User: The target is an FAD-binding oxidoreductase from Pseudomonadota.

Target sequence: MMMRILLAIGLAGFFVPSNANSLQKLAPFSTDGCSLFPNGTPEKPNLWLHCCKAHDLDYWQGGTRAQRLLSDLKLQQCVADTGQAEIAILMFNGVRVGGSPALPTPFRWGYGWPFSKKYGELTAIERYQIKQLFPAKYLVQ

Starting minibinder: METILYVLEQLAKRLDEKYGDNPKARRLKELIERLIERLKSKDINEDDLKQEIRVVRAFFYLRYYLQ

Folding the sequences together gives this model.
Amino acid sequence: MMMRILLAIGLAGFFVPSNANSLQKLAPFSTDGCSLFPNGTPEKPNLWLHCCKAHDLDYWQGGTRAQRLLSDLKLQQCVADTGQAEIAILMFNGVRVGGSPALPTPFRWGYGWPFSKKYGELTAIERYQIKQLFPAKYLVQ
Amino acid sequence: METILYVLEQLAKRLDEKYGDNPKARRLKELIERLIERLKSKDINEDDLKQEIRVVRAFFYLRYYLQ
């Protein structure tokens, strides 16, 4: 009885979640394209899909608040480069509001991680997980 | 103009399909529908469109942070 109690206390001490964020597990990459937005026009239904996939790779990984802004600006420029400047503005504003890591959505900043993960520099352990799970088809630019 | 109307119509539709039971999502859908109507009336220029998008953003923000 005393041996079991001492072992349980010892294990509980080592597992107290002072390191909870360092134990977070990255899910494999997934994408639903542009989420609530269409992927293109009726005539070109995937016209800006590649912009959303690149944006989703950034969002899957997460990171700092500044990195999210940079990712959202890249989305805006990418969609604008298709000739669709108004769509680019709409989508940029949509992701600025809808992409907050504080929102429990499947398209939030850091969606590859548990919802408890928010903004922050990616640690070496987190960057290692990203490298291990990074989809092979996106490693070639 | 036709492309922005298509995108707004799809956004409103998908909000309703995915979040139709949420009162704040219904409010955002209504604001998008009002923007669609103003675009169809041709009362709106590019600067007014940018301003309307910012107004929709503010209500979208309230929906997600005040739940």

All structures and binding effects here are computed, not measured. What does changing the binder's glutamate 46 to phenylalanine do?

Expert: Predicted affinity rises, and this mutant becomes the parent for further substitutions. Glu46, in binder helix 3, sits near the target's Glu86, another negative charge. Phenylalanine instead rests against Glu86 and neighboring Ile89, probably replacing repulsion with nonpolar contact.

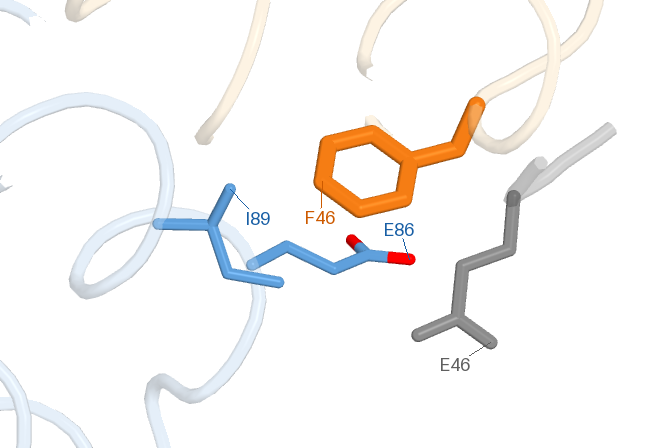
Glutamate 46 to phenylalanine, with the old side chain gray, the new one orange, and target Glu86 and Ile89 blue. These views use one predicted model apiece and draw its polar contacts as dashes; some don't hold up in repeat predictions, and the text doesn't count them.

User: What about phenylalanine 46 to threonine?

Expert: It scores below the parent. Threonine loses the target's Ile89 and only grazes Glu86. Since threonine is also neutral, removing the charge seems not to be all that matters here.

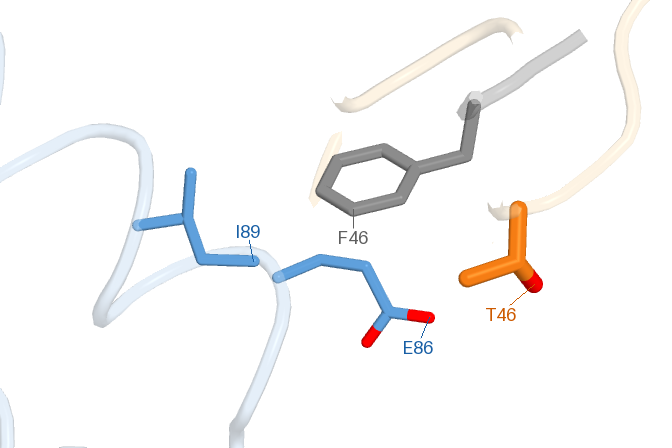
Phenylalanine 46 to threonine, beside target Glu86 and Ile89.

User: And phenylalanine 46 to leucine?

Expert: Predicted affinity is about unchanged, so Phe46 stays. Like threonine, leucine loses the target's Ile89 and just brushes Glu86, so these contacts don't explain why it fares better. A sizable hydrophobic side chain may suffice, aromatic or not.

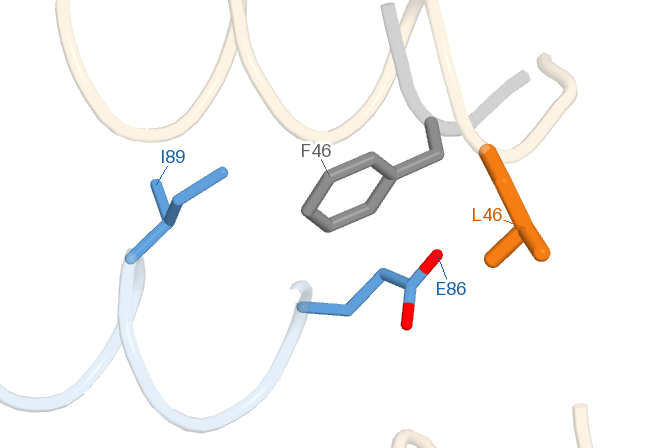
Phenylalanine 46 to leucine, beside target Glu86 and Ile89.

User: How does leucine 15 to tryptophan fare?

Expert: The calculation disfavors it. Either side chain reaches the target's Leu36 from helix 1, but in the mutant, binder Tyr19 loses that same residue and binder Leu8 loses target Leu90. The large ring may disturb its neighbors' fit.

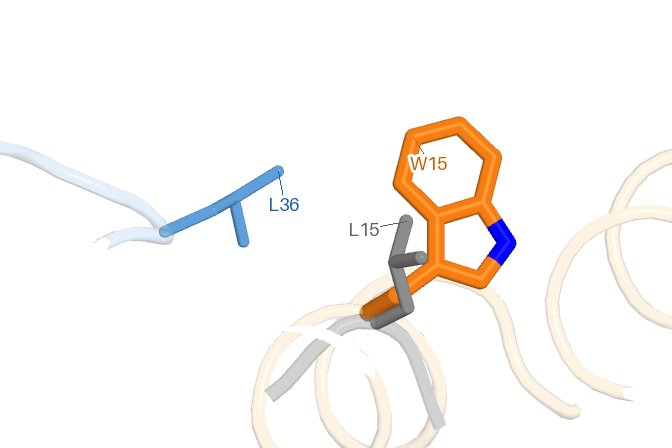
Leucine 15 to tryptophan, next to target Leu36.

User: And leucine 15 to valine?

Expert: This mutant is predicted to bind more weakly. The shorter valine hardly reaches the target's Leu36, and its beta-branched shape generally suits helices less well. With both larger and smaller replacements disfavored, leucine appears well sized for this spot.

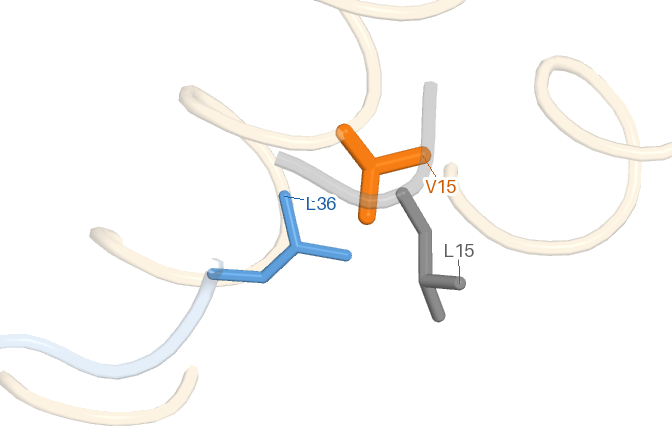
Leucine 15 to valine, next to target Leu36.

User: What happens with leucine 8 to phenylalanine?

Expert: Predicted affinity falls sharply. Both residues lie against the target's Leu90 from helix 1, and binder Arg14 even gains a hydrogen bond to the backbone of target Ser35. The contacts don't explain so large a drop, though the rigid ring may fit poorly.

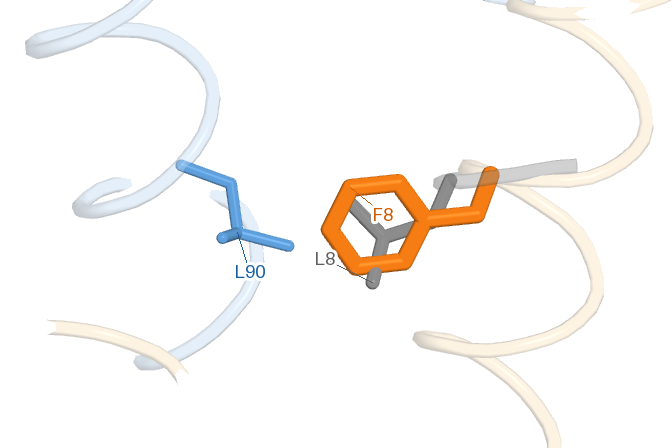
Leucine 8 to phenylalanine, with target Leu90.

User: Suppose we combine glutamine 10 to phenylalanine, leucine 28 to glutamate, phenylalanine 46 to arginine and tyrosine 65 to leucine?

Expert: The combination scores below the parent. Phe10 adds target Phe37 to glutamine's contact with Pro38, but the binder shifts position. Arg46 gives up target Ile89, Leu65 in a loop loses target Val97 and Leu103, and Glu28 in helix 2 loses a faint touch on Val97. Binder Leu11 and Arg14 also leave target Leu36. No single substitution can be blamed.

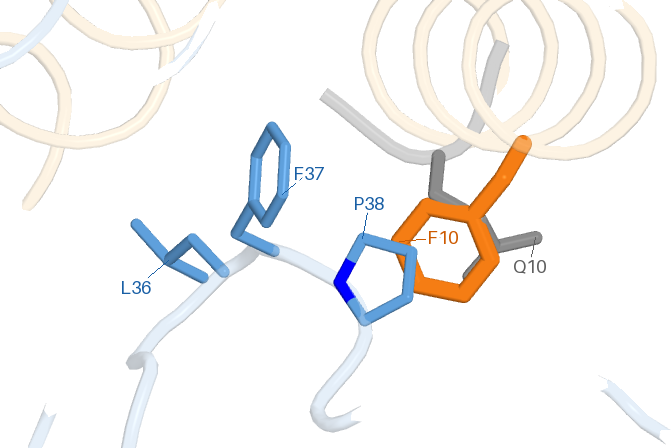
Glutamine 10 to phenylalanine, with target Leu36, Phe37 and Pro38.

User: What does threonine 3 to leucine do?

Expert: The mutant is predicted to bind more tightly and becomes the parent, retaining Phe46. Near the start of helix 1, threonine contacts only the target's Ile87, whereas leucine also reaches Thr41 and Gln84. The longer nonpolar side chain plausibly fills the space between these target loops and the helix better.

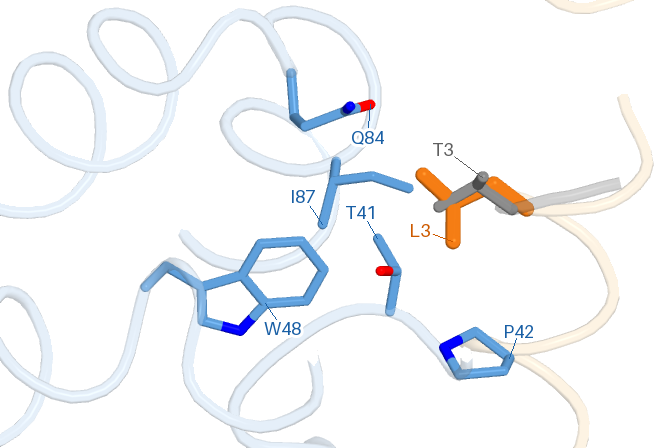
Threonine 3 to leucine, among target Thr41, Pro42, Trp48, Gln84 and Ile87.

User: How about lysine 50 to glutamine?

Expert: Predicted affinity falls. Both side chains lean on the target's Ile89 from helix 3, so the contacts offer no clear reason. Lysine's positive charge might suit a surface that includes target Glu86, but that is conjecture.

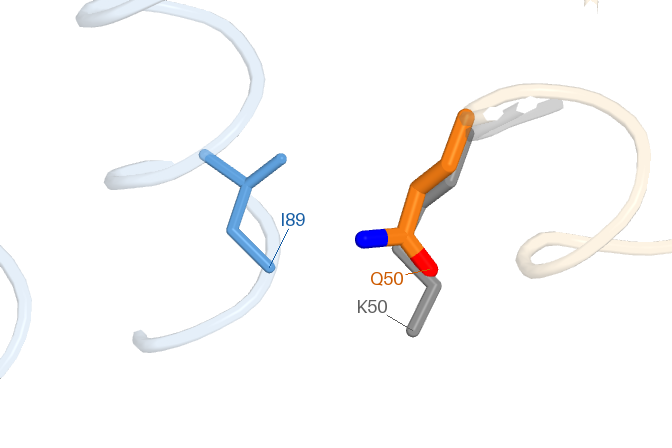
Lysine 50 to glutamine, beside target Ile89.

User: What about arginine 14 to tyrosine, lysine 18 to arginine, lysine 24 to leucine and isoleucine 53 to asparagine together?

Expert: The calculation strongly disfavors this mutant and cannot place it reliably, leaving its contacts unknown. In the parent, Arg14 touches target Leu36 and hydrogen bonds to the Phe37 backbone, while Ile53 meets target Asn93. Lys18 and Lys24 only skim target Leu36 and Leu103, respectively. Replacing Arg14 or Ile53 could be costly, but their effects aren't separated.

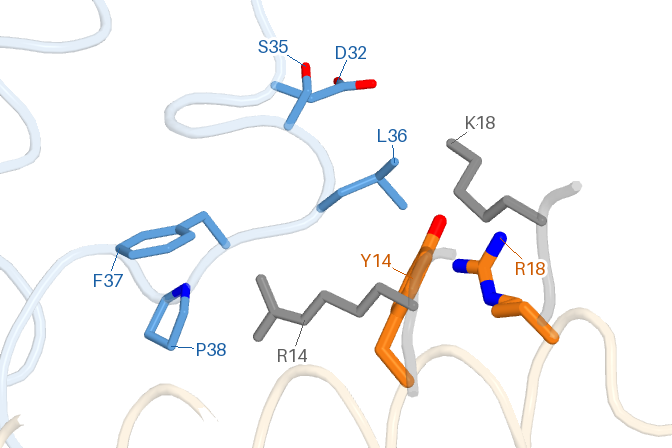
Arginine 14 to tyrosine and lysine 18 to arginine, with target Asp32, Ser35, Leu36, Phe37 and Pro38.

User: And lysine 18 to arginine alone?

Expert: It scores about level with the parent, so Lys18 stays. In helix 1, arginine makes fuller contact with the target's Leu36 and hydrogen bonds to the Ser35 backbone, showing that added contacts need not raise predicted affinity. Alone, it doesn't account for the preceding drop.

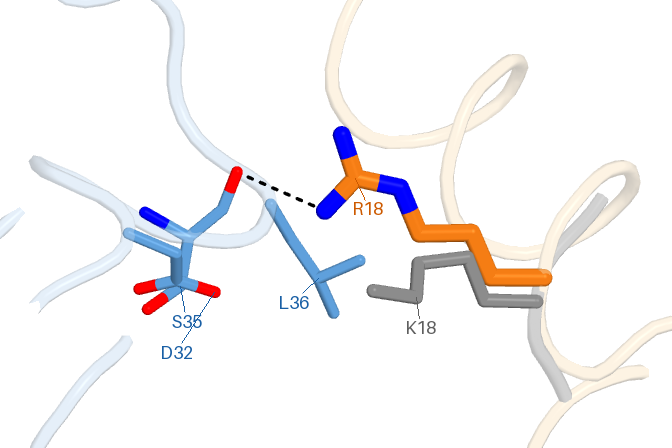
Lysine 18 to arginine, near target Asp32, Ser35 and Leu36.

User: What comes of arginine 57 to leucine?

Expert: Predicted affinity falls steeply. From helix 3, Arg57 hydrogen bonds to the target's Asn93 and lies along Asn93, Arg96 and Val97. Leucine keeps only Val97, and binder Leu8 loses target Leu90. Arginine's reach and hydrogen bond apparently outweigh any repulsion from target Arg96. A new salt bridge between binder Lys18 and target Asp32 doesn't compensate.

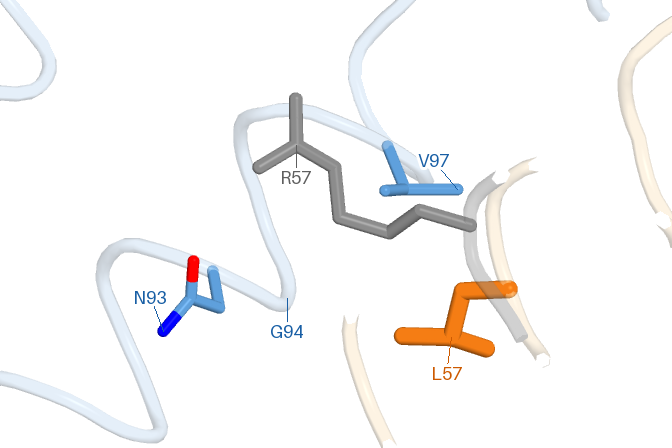
Arginine 57 to leucine, with the old binder overlaid on the new pose, near target Asn93, Gly94 and Val97.

User: And valine 7 to isoleucine?

Expert: This one is predicted to bind more weakly. Both residues nestle from helix 1 against the target's Phe37, Pro38, Trp48 and Ile87, but binder Leu3 loses target Gln84. The site may already be too snug for the added carbon.

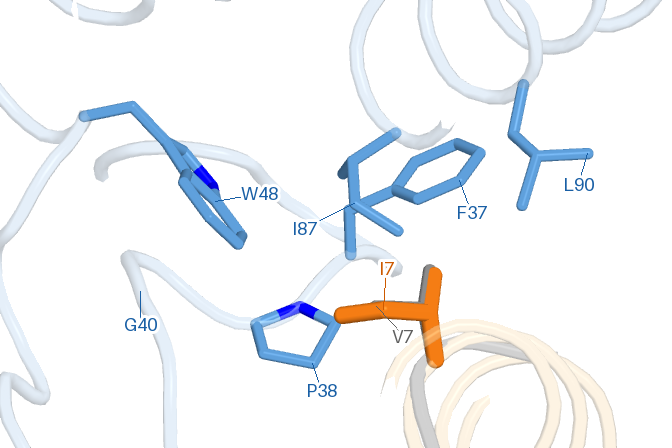
Valine 7 to isoleucine, among target Phe37, Pro38, Gly40, Trp48, Ile87 and Leu90.

User: What about combining tyrosine 6 to tryptophan, isoleucine 53 to leucine, arginine 54 to lysine and tyrosine 65 to phenylalanine?

Expert: This mutant scores above the parent and replaces it, carrying all these substitutions forward. In helix 1, Trp6 keeps tyrosine's contacts with target Pro38 and Pro42 and adds Thr41. Leu53 meets target Asn93 as isoleucine does, Lys54 newly grazes it, and Phe65 keeps a light touch on target Ser100. Binder Val7 trades target Trp48 for Leu90. A broader ring against prolines is a plausible benefit, but no mutant isolates it.

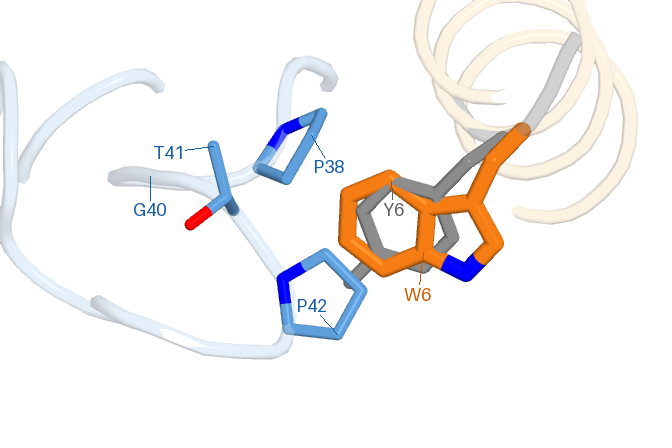
Tyrosine 6 to tryptophan, beside target Pro38, Gly40, Thr41 and Pro42.

User: How does phenylalanine 59 to lysine do?

Expert: It is disfavored by the calculation. Neither residue at this helix 3 position makes lasting contact with the target, so the interface doesn't explain the result. Phenylalanine may help support the binder's own fold.

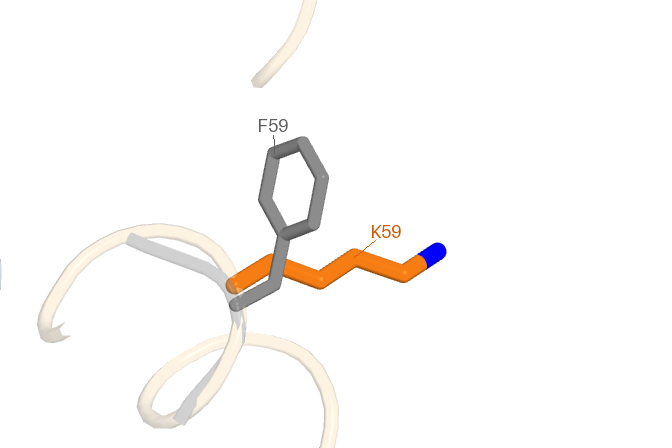
Phenylalanine 59 to lysine, with no target residue near enough to draw.

User: And leucine 3 to histidine, isoleucine 4 to leucine, arginine 14 to leucine and leucine 66 to tyrosine together?

Expert: The mutant is predicted to bind far more weakly. His3 hydrogen bonds to target Glu43 and Gln84 but loses Ile87. Leu14 keeps target Leu36 but loses Pro38 and the bond to the Phe37 backbone. Leu4 still meets target Glu86, and loop position 66 still has no steady partner. The binder shifts, taking its Val7 and Leu8 off target Leu90. Both strongly disfavored combinations replace Arg14, which suggests, without proving, that it matters.

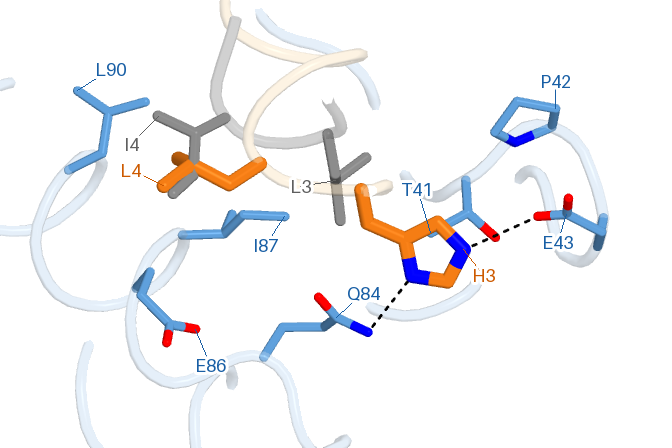
Leucine 3 to histidine and isoleucine 4 to leucine, with target Thr41, Pro42, Glu43, Gln84, Glu86, Ile87 and Leu90.

User: Which design comes out best overall?

Expert: The one combining threonine 3 to leucine, tyrosine 6 to tryptophan, glutamate 46 to phenylalanine, isoleucine 53 to leucine, arginine 54 to lysine and tyrosine 65 to phenylalanine. It scores far above the starting design, with a confidently predicted interface.

Its sequence: MELILWVLEQLAKRLDEKYGDNPKARRLKELIERLIERLKSKDINFDDLKQELKVVRAFFYLRYFLQ

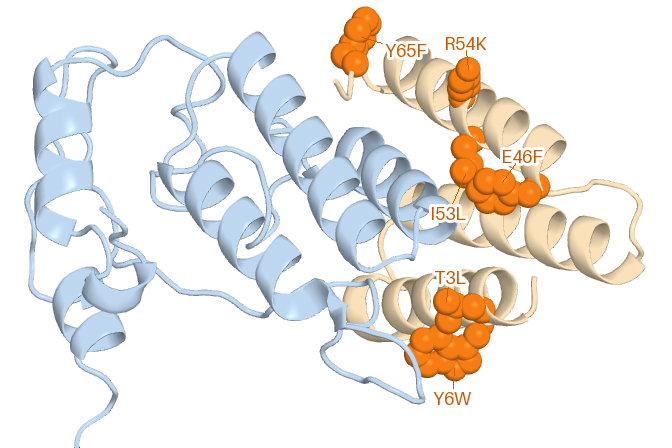
The whole final complex, with the target pale blue, the binder pale orange, and side chains that differ from the start as orange spheres.

User: What does this target want from a binder?

Expert: The predictions favor a closely fitted, largely nonpolar face on helix 1, covering the target's loop from Leu36 to Pro42 and its helical Ile87 and Leu90. On the binder, that means leucine at 3, a compact valine at 7, leucines at 8 and 15, and possibly a broad aromatic at 6 and an arginine at 14 to bond with the target's backbone.

On helix 3, they favor phenylalanine or leucine at 46 near target Glu86, lysine at 50, and especially arginine at 57, which reaches target Asn93. Binder Phe59 is preferred over lysine despite lacking steady target contact.

They disfavor a negative charge beside target Glu86, extra bulk at binder positions 7, 8 and 15, shrinking 15 to valine or 46 to threonine, and trading Arg57's long, hydrogen-bonding side chain for leucine.